# A helical minibinder at the surface of HPr

The target is bacterial HPr, a small phosphocarrier protein of the sugar phosphotransferase system. Its site is a largely helical surface on which hydrophobic side chains lie among polar and charged ones.

Target sequence: MTRKPHAQQPANGHAVVKDLTIVNRFGIHARPAALFVRTASQFACDIEVEKNGSTVSAKSIMGLLTLEGSQGSVIRIRARGADAKEAVAALQELIEKKFYED

Starting minibinder, 78 residues: MSAEEIRRLFRELAERAEEFLEEKGEELTPEDRFKLEKILKESRRVVFEIISDEELDIYLDVYEEPYRFFERVRRALQ

The predicted pose of the binder on its target:
Amino acid sequence: MTRKPHAQQPANGHAVVKDLTIVNRFGIHARPAALFVRTASQFACDIEVEKNGSTVSAKSIMGLLTLEGSQGSVIRIRARGADAKEAVAALQELIEKKFYED
Amino acid sequence: MSAEEIRRLFRELAERAEEFLEEKGEELTPEDRFKLEKILKESRRVVFEIISDEELDIYLDVYEEPYRFFERVRRALQ
Repeated sequence: MTRKPHAQQPANGHAVVKDLTIVNRFGIHARPAALFVRTASQFACDIEVEKNGSTVSAKSIMGLLTLEGSQGSVIRIRARGADAKEAVAALQELIEKKFYED
Repeated sequence: MSAEEIRRLFRELAERAEEFLEEKGEELTPEDRFKLEKILKESRRVVFEIISDEELDIYLDVYEEPYRFFERVRRALQ
């Protein structure tokens, strides 16, 4: 018997996870990336963004630019910390408002 | 600082990044080359954007981290 009765809880047991579609015409270029980082940086929690197996910090402009988040892309946001729900909600709103680019 | 000054910063960064890629691009790791090519593309884009006075600090934020990345790579290759 090699398995314990109680698996240790994941280190990120308070993660909030959400998949969001990039809807603005030009995707995550310089200006949207800066807005994303500013929004994410308002929160203390750890926030990661994943696309196609690549994971970057939501608080890194270079990370977001390398993610290639074009229109129609689905990104996954993972936030961990006491303000994770608020962080994800704020980032979701920013994306839904198309980074204010209409 | 003004929108014209912001565009000048990005124009200079684009020109320096392009020259560096031409001269030293093959000495970069694939990851660093990809990042520098992104910096070049995005900097060129910003040069032609309409920048409102209310967004000047946003553009400074998007300039600072790419600029520091470029300087770090440049110094590593002398």

The site comprises HPr A30, R31, A34, L35, R38, I61, M62, L65 and T66 in helices, and HPr F26, H29, S60 and E68 in loops. The binder meets it with helices 2 and 3 and the loop between them. Below, target residues are introduced by "HPr"; all others belong to the binder. Structures are computed, and every outcome reflects a predicted interface score, not a measured affinity.

## Helix 3 and the HPr helices

The first candidate, D57E/E65Q in helix 3, has lower predicted affinity than the starting design. D57 forms a salt bridge and a backbone hydrogen bond with HPr R38, which E57 only grazes. Q65 preserves the hydrogen bonds to the backbone of HPr I61 and M62 but loses the one to HPr S60. Either edit could be responsible.

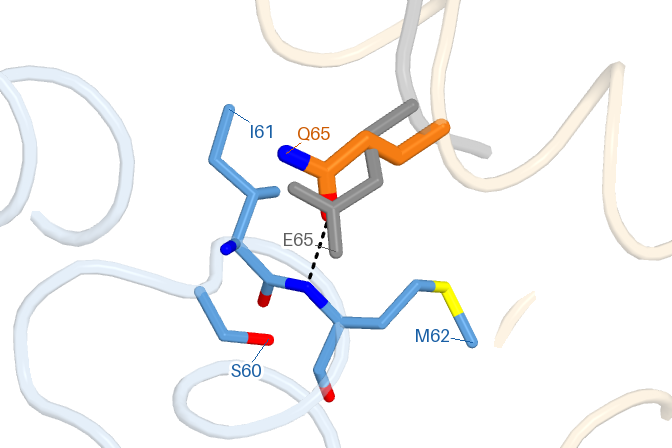
E65Q is shown with the old side chain in gray, the new one in orange, and HPr S60, I61 and M62 in blue. The close-ups each come from a single predicted structure, whose polar contacts are dashed; some don't hold up in repeat predictions, and the text doesn't count them.

A76L improves predicted binding and becomes the current lead. Neither residue, near the end of helix 3, makes lasting contact with HPr, so the contacts do not explain the gain. Leucine may improve packing within the binder.

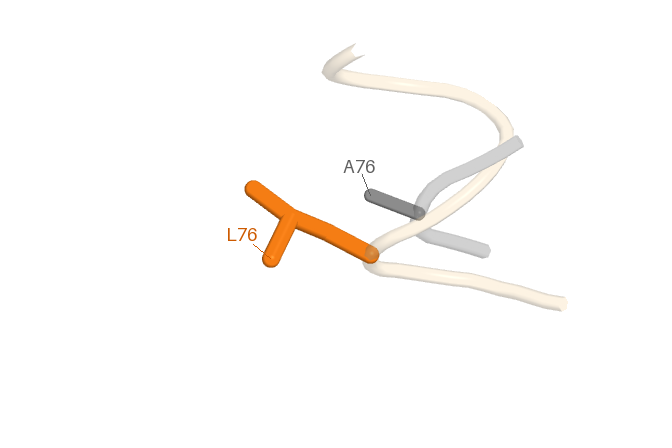
A76L is shown with no HPr residue near enough to draw.

With V62I, the modelled interaction gets weaker. In helix 3, valine rests against HPr A34 and I61, whereas isoleucine meets HPr A30, R31 and A34. The slightly larger side chain seems to fit less well in this background.

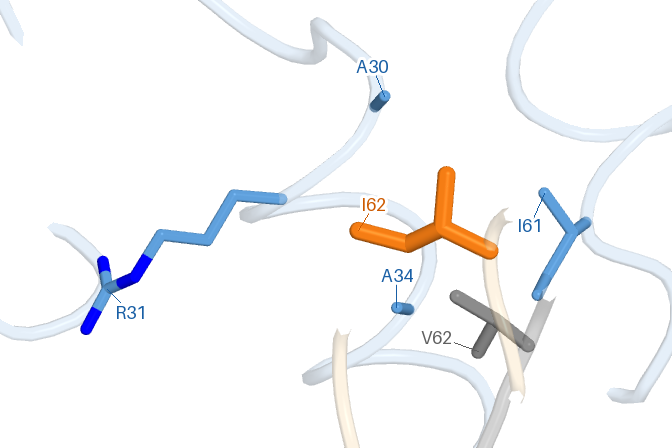
V62I appears beside HPr A30, R31, A34 and I61, with the old binder laid onto the new pose.

E64R/P66F is superior by the score, and both helix 3 edits are carried forward. Position 64 has no persistent target contact before or after. P66 touches HPr I61 and M62, while F66 lies against HPr M62 and L65. An aromatic ring plausibly suits this hydrophobic patch, and removing proline may regularize the helix, but neither edit is tested alone.

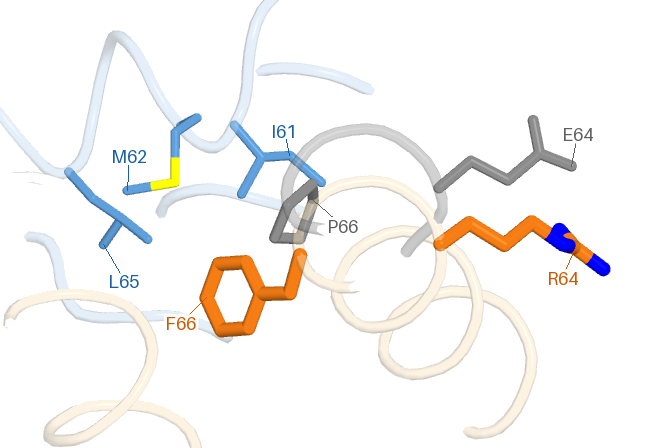
E64R/P66F is shown with HPr I61, M62 and L65.

## The patch around HPr M62

K35M, in helix 2, leaves predicted binding essentially unchanged and is not retained. Both side chains contact HPr M62 and T66, suggesting that the nonpolar stem of lysine matters more here than its charge. Elsewhere, F69 gains contact with HPr M62, while F34 leaves HPr T66, and HPr I61 loses its packing with V62 and its hydrogen bond with E65.

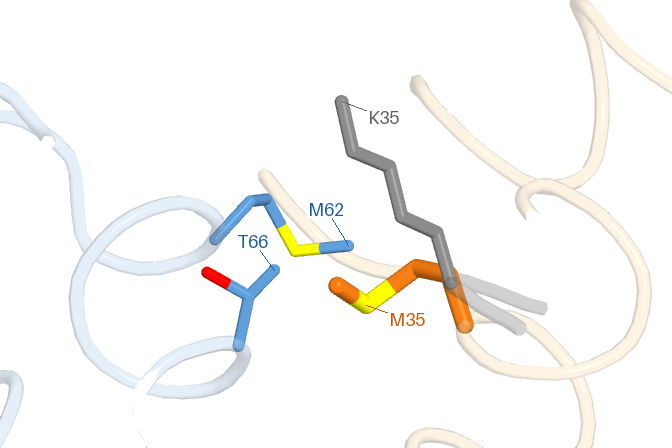
K35M is drawn next to HPr M62 and T66.

Predicted affinity is lower for I39G/E65N. I39, in helix 2, nestles against HPr M62, which glycine scarcely reaches. The shorter N65 still touches HPr I61 but no longer hydrogen-bonds to the target backbone, and F66 parts from HPr L65. Lost packing, lost hydrogen bonds and the flexibility of glycine could all contribute.

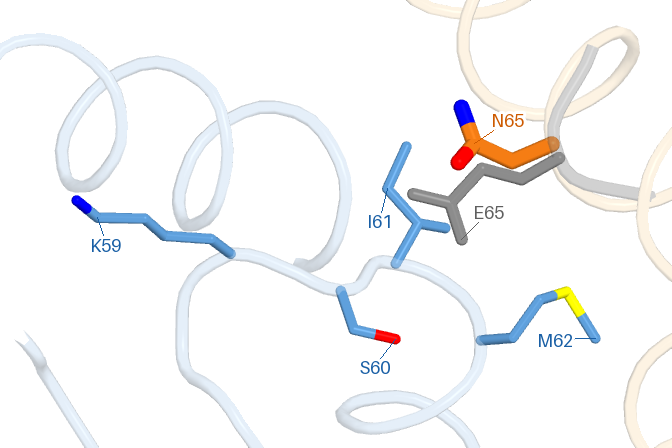
E65N is shown with HPr K59, S60, I61 and M62.

## The charged flanks and the supporting helix

D57E/I58D greatly reduces predicted binding. In the current lead, the backbone of D57 hydrogen-bonds to HPr R38, and I58 lies against HPr L35 and R38. The candidate cannot be placed reliably, so its contacts are unknown. A carboxylate in place of a hydrophobic side chain beside leucine is a plausible cost, though I58D is not isolated.

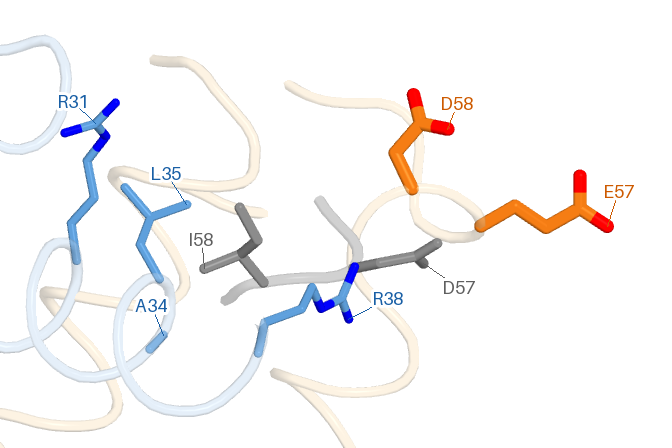
D57E/I58D is laid onto the earlier design's pose, near HPr R31, A34, L35 and R38.

K38R/E65L is inferior to the current lead by the score. In helix 2, K38 forms a salt bridge with HPr E68; the binder's new arginine instead hydrogen-bonds to the backbone of HPr I28 and L65. Leucine at position 65 touches HPr I61 but cannot make glutamate's hydrogen bonds. D57 and V62 also lose contacts, and the new bonds apparently do not compensate.

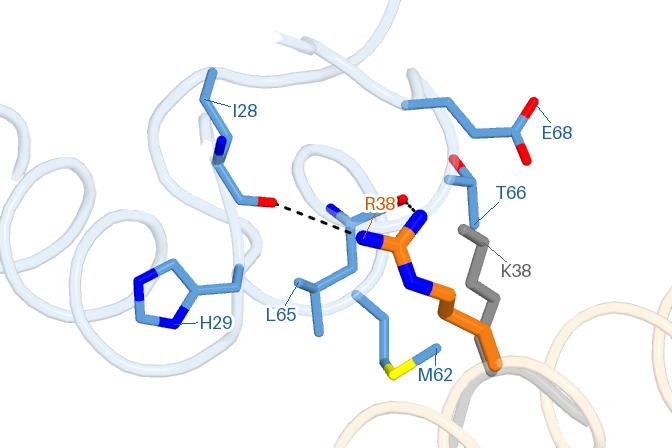
K38R appears among HPr I28, H29, M62, L65, T66 and E68.

The modelled interaction gets much weaker with K38Y/D57S. Tyrosine settles against HPr L65, giving up the salt bridge to HPr E68, while S57 keeps the backbone hydrogen bond to HPr R38 and adds another. E42 loses HPr L65, and V62 loses HPr I61. The missing charge pair is a likely factor, but the edits cannot be separated.

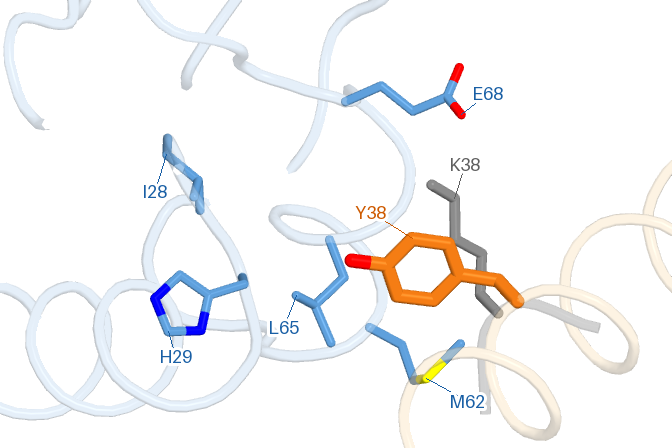
K38Y is shown with HPr I28, H29, M62, L65 and E68.

A17V gives far lower predicted affinity. A17 sits in helix 1 without sustained target contact, and the candidate has no dependable bound pose, so contacts offer no explanation. The bulkier, β-branched valine may disturb the fold that supports the binding helices.

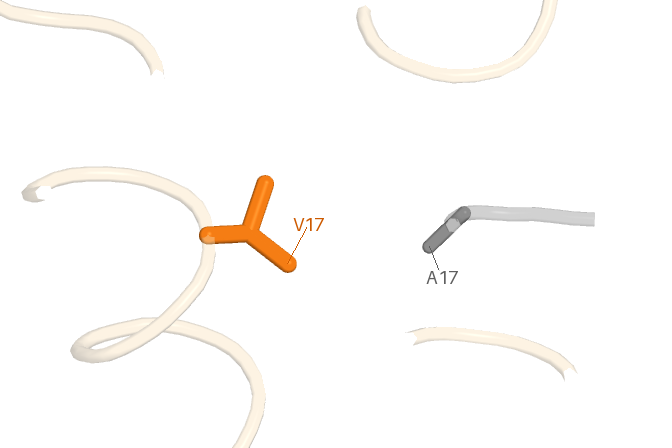
A17V is laid onto the earlier design's pose, with no HPr residue close enough to draw.

For R45E/E65K, predicted binding is sharply reduced. R45, in helix 2, rests on and hydrogen-bonds to HPr H29, whereas E45 makes no stable contact. K65 remains against HPr I61 without the backbone hydrogen bonds, as expected if these require an acceptor for the target's amide groups. D57 also loses its bond to HPr R38. Either charge reversal could account for the decline.

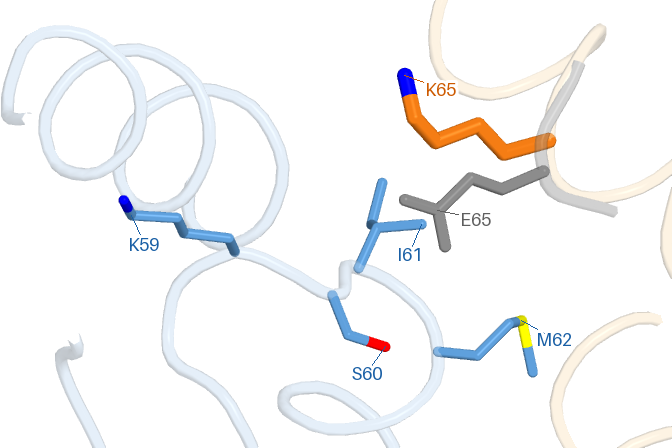
E65K is drawn beside HPr K59, S60, I61 and M62.

## The helical face from HPr A30 to R38

Y59L makes the modelled interaction weaker. Y59, early in helix 3, lies against HPr R31, while leucine finds no steady partner. The contacts of D57 with HPr R38 and of V62 with HPr I61 also disappear. A broad aromatic ring probably suits the arginine better than a shorter aliphatic group.

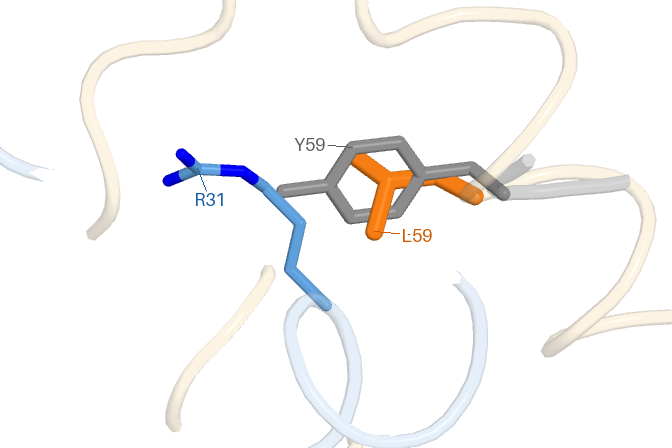
Y59L is shown with HPr R31.

By the score, V62Y/E65S is far inferior. Y62 adds HPr R31 and A34 to valine's contacts with HPr A30 and I61, but S65 lacks the backbone hydrogen bonds, and loop residue E55 no longer packs against HPr R31. Tyrosine may be too bulky, serine too short, or both; touching more residues does not ensure a better fit.

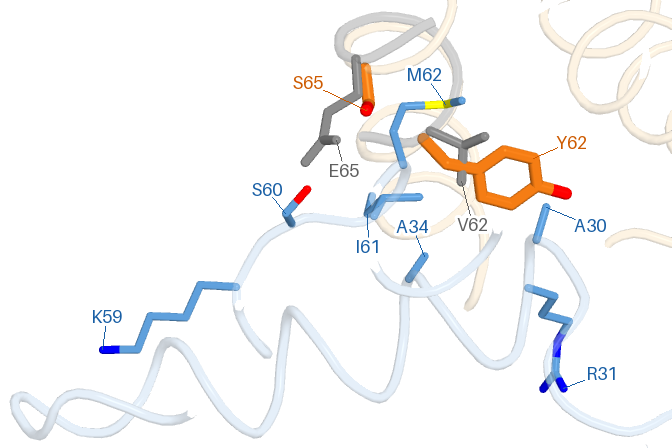
V62Y/E65S appears with HPr A30, R31, A34, K59, S60, I61 and M62.

Predicted affinity is about the same with I58M, so the current lead stands. Methionine preserves the contacts with HPr L35 and R38 and extends to HPr A34. Meanwhile R45 gains HPr F26, and V62 loses HPr A30. The position appears to accept either hydrophobic shape.

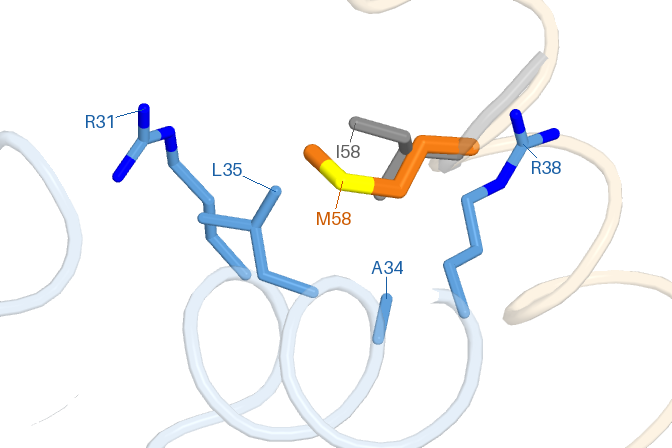
I58M is drawn with HPr R31, A34, L35 and R38.

With Y59D/E65Y, predicted binding is greatly reduced. The edits remove the ring that meets HPr R31 and the carboxylate that bonds to the backbone of HPr I61 and M62. No trustworthy pose emerges, so the role of each loss remains conjecture.

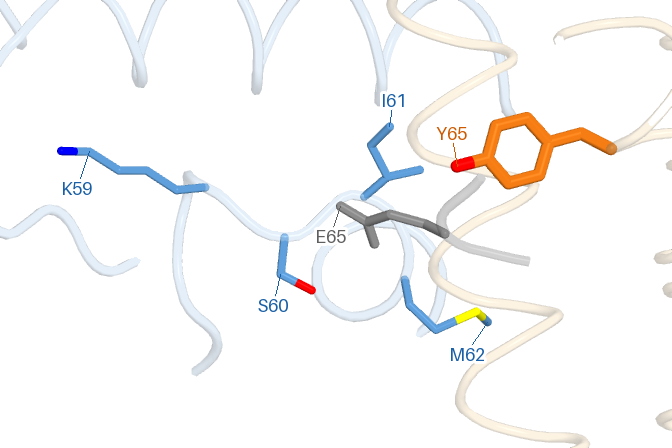
E65Y is shown near HPr K59, S60, I61 and M62, with the candidate laid onto the earlier design's pose.

F10I/V62I has higher predicted affinity and becomes the current lead. Position 10, in helix 1, has no lasting target contact in either form. I62 touches HPr A30 and A34, where valine touches HPr A30 and I61. The hydrogen bonds from R45 to HPr H29 and from E65 to HPr I61 are lost, as is E55's packing against HPr R31, so contacts do not explain the gain. Since V62I alone is unfavorable in the earlier background, the benefit may come from F10I, or I62 may depend on F10I or E64R/P66F.

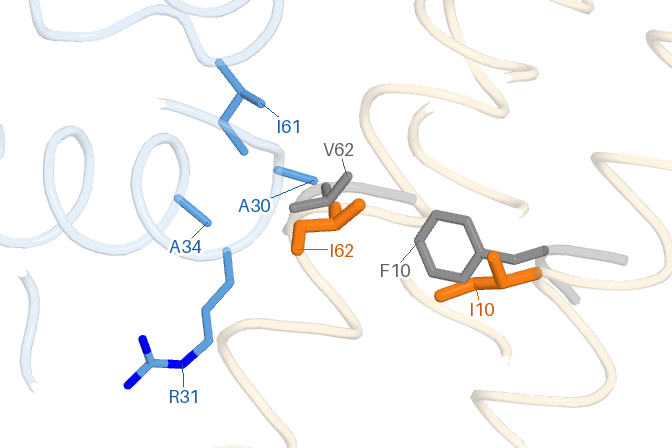
F10I/V62I is shown with HPr A30, R31, A34 and I61.

## Polar contacts with the HPr backbone and E68

The modelled interaction becomes much weaker with E42V. In helix 2, E42 touches HPr H29, A30 and L65 and hydrogen-bonds to the backbone of HPr A30. With valine the binder shifts: V42 meets HPr M62, L65 and T66, K41 forms a salt bridge with HPr E68, and F34 and K35 lose contacts. The glutamate probably helps hold the helix in register.

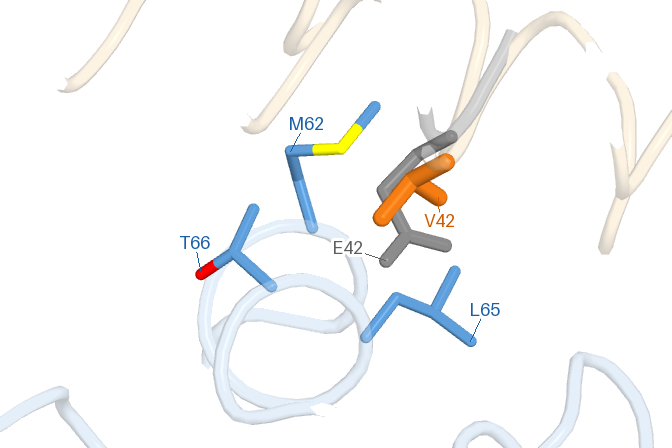
E42V appears beside HPr M62, L65 and T66, with the old binder laid onto the new pose.

K38E/E65F is far inferior by the score. E38 replaces the salt bridge with a negative charge close to HPr E68, and F34 loses contact with that residue. F65 still lies against HPr I61 and M62 but cannot hydrogen-bond to the latter's backbone. Repulsion and the missing bond may both contribute.

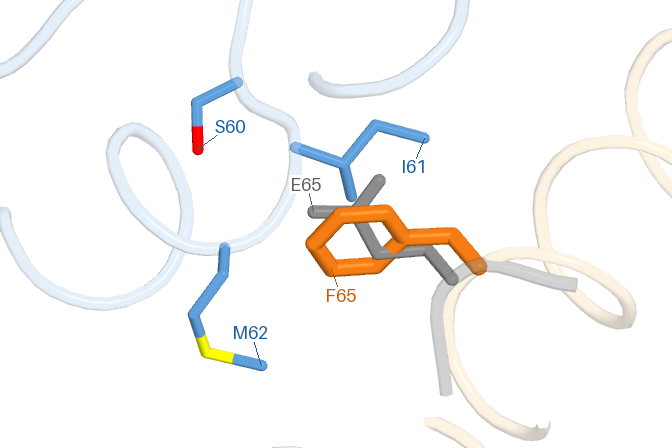
E65F is drawn with HPr S60, I61 and M62.

## The interface as a whole

The best design carries F10I/V62I/E64R/P66F/A76L. Its predicted binding is greatly improved over the start, and its interface is modelled with confidence.

Final sequence: MSAEEIRRLIRELAERAEEFLEEKGEELTPEDRFKLEKILKESRRVVFEIISDEELDIYLDIYREFYRFFERVRRLLQ

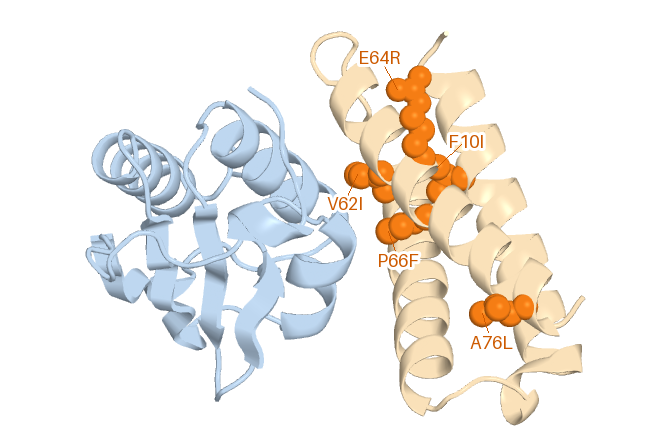
The final complex shows HPr in pale blue and the binder in pale orange, with side chains that differ from the start as orange spheres.

The predictions favor hydrophobic packing framed by specific polar contacts. F34, the stem of K35, I39 and F66 cover the region of HPr M62, L65 and T66. Isoleucine or methionine at position 58 meets HPr L35, aromatic Y59 meets HPr R31, and position 62 takes valine or isoleucine according to context. Glutamates at 42 and 65 engage the target backbone, while K38 pairs with HPr E68. Every replacement at 38 or 65 fares worse, although always alongside another edit. R45 rests against HPr H29, and the acidic E55, D57 and D61 face HPr R31 and R38.

The predictions disfavor removing the backbone-binding glutamates, placing an acid beside HPr E68 or L35, and replacing the ring at position 59. Positions away from the target also matter: leucine is favored over alanine at 76, whereas alanine is strongly favored over valine at 17.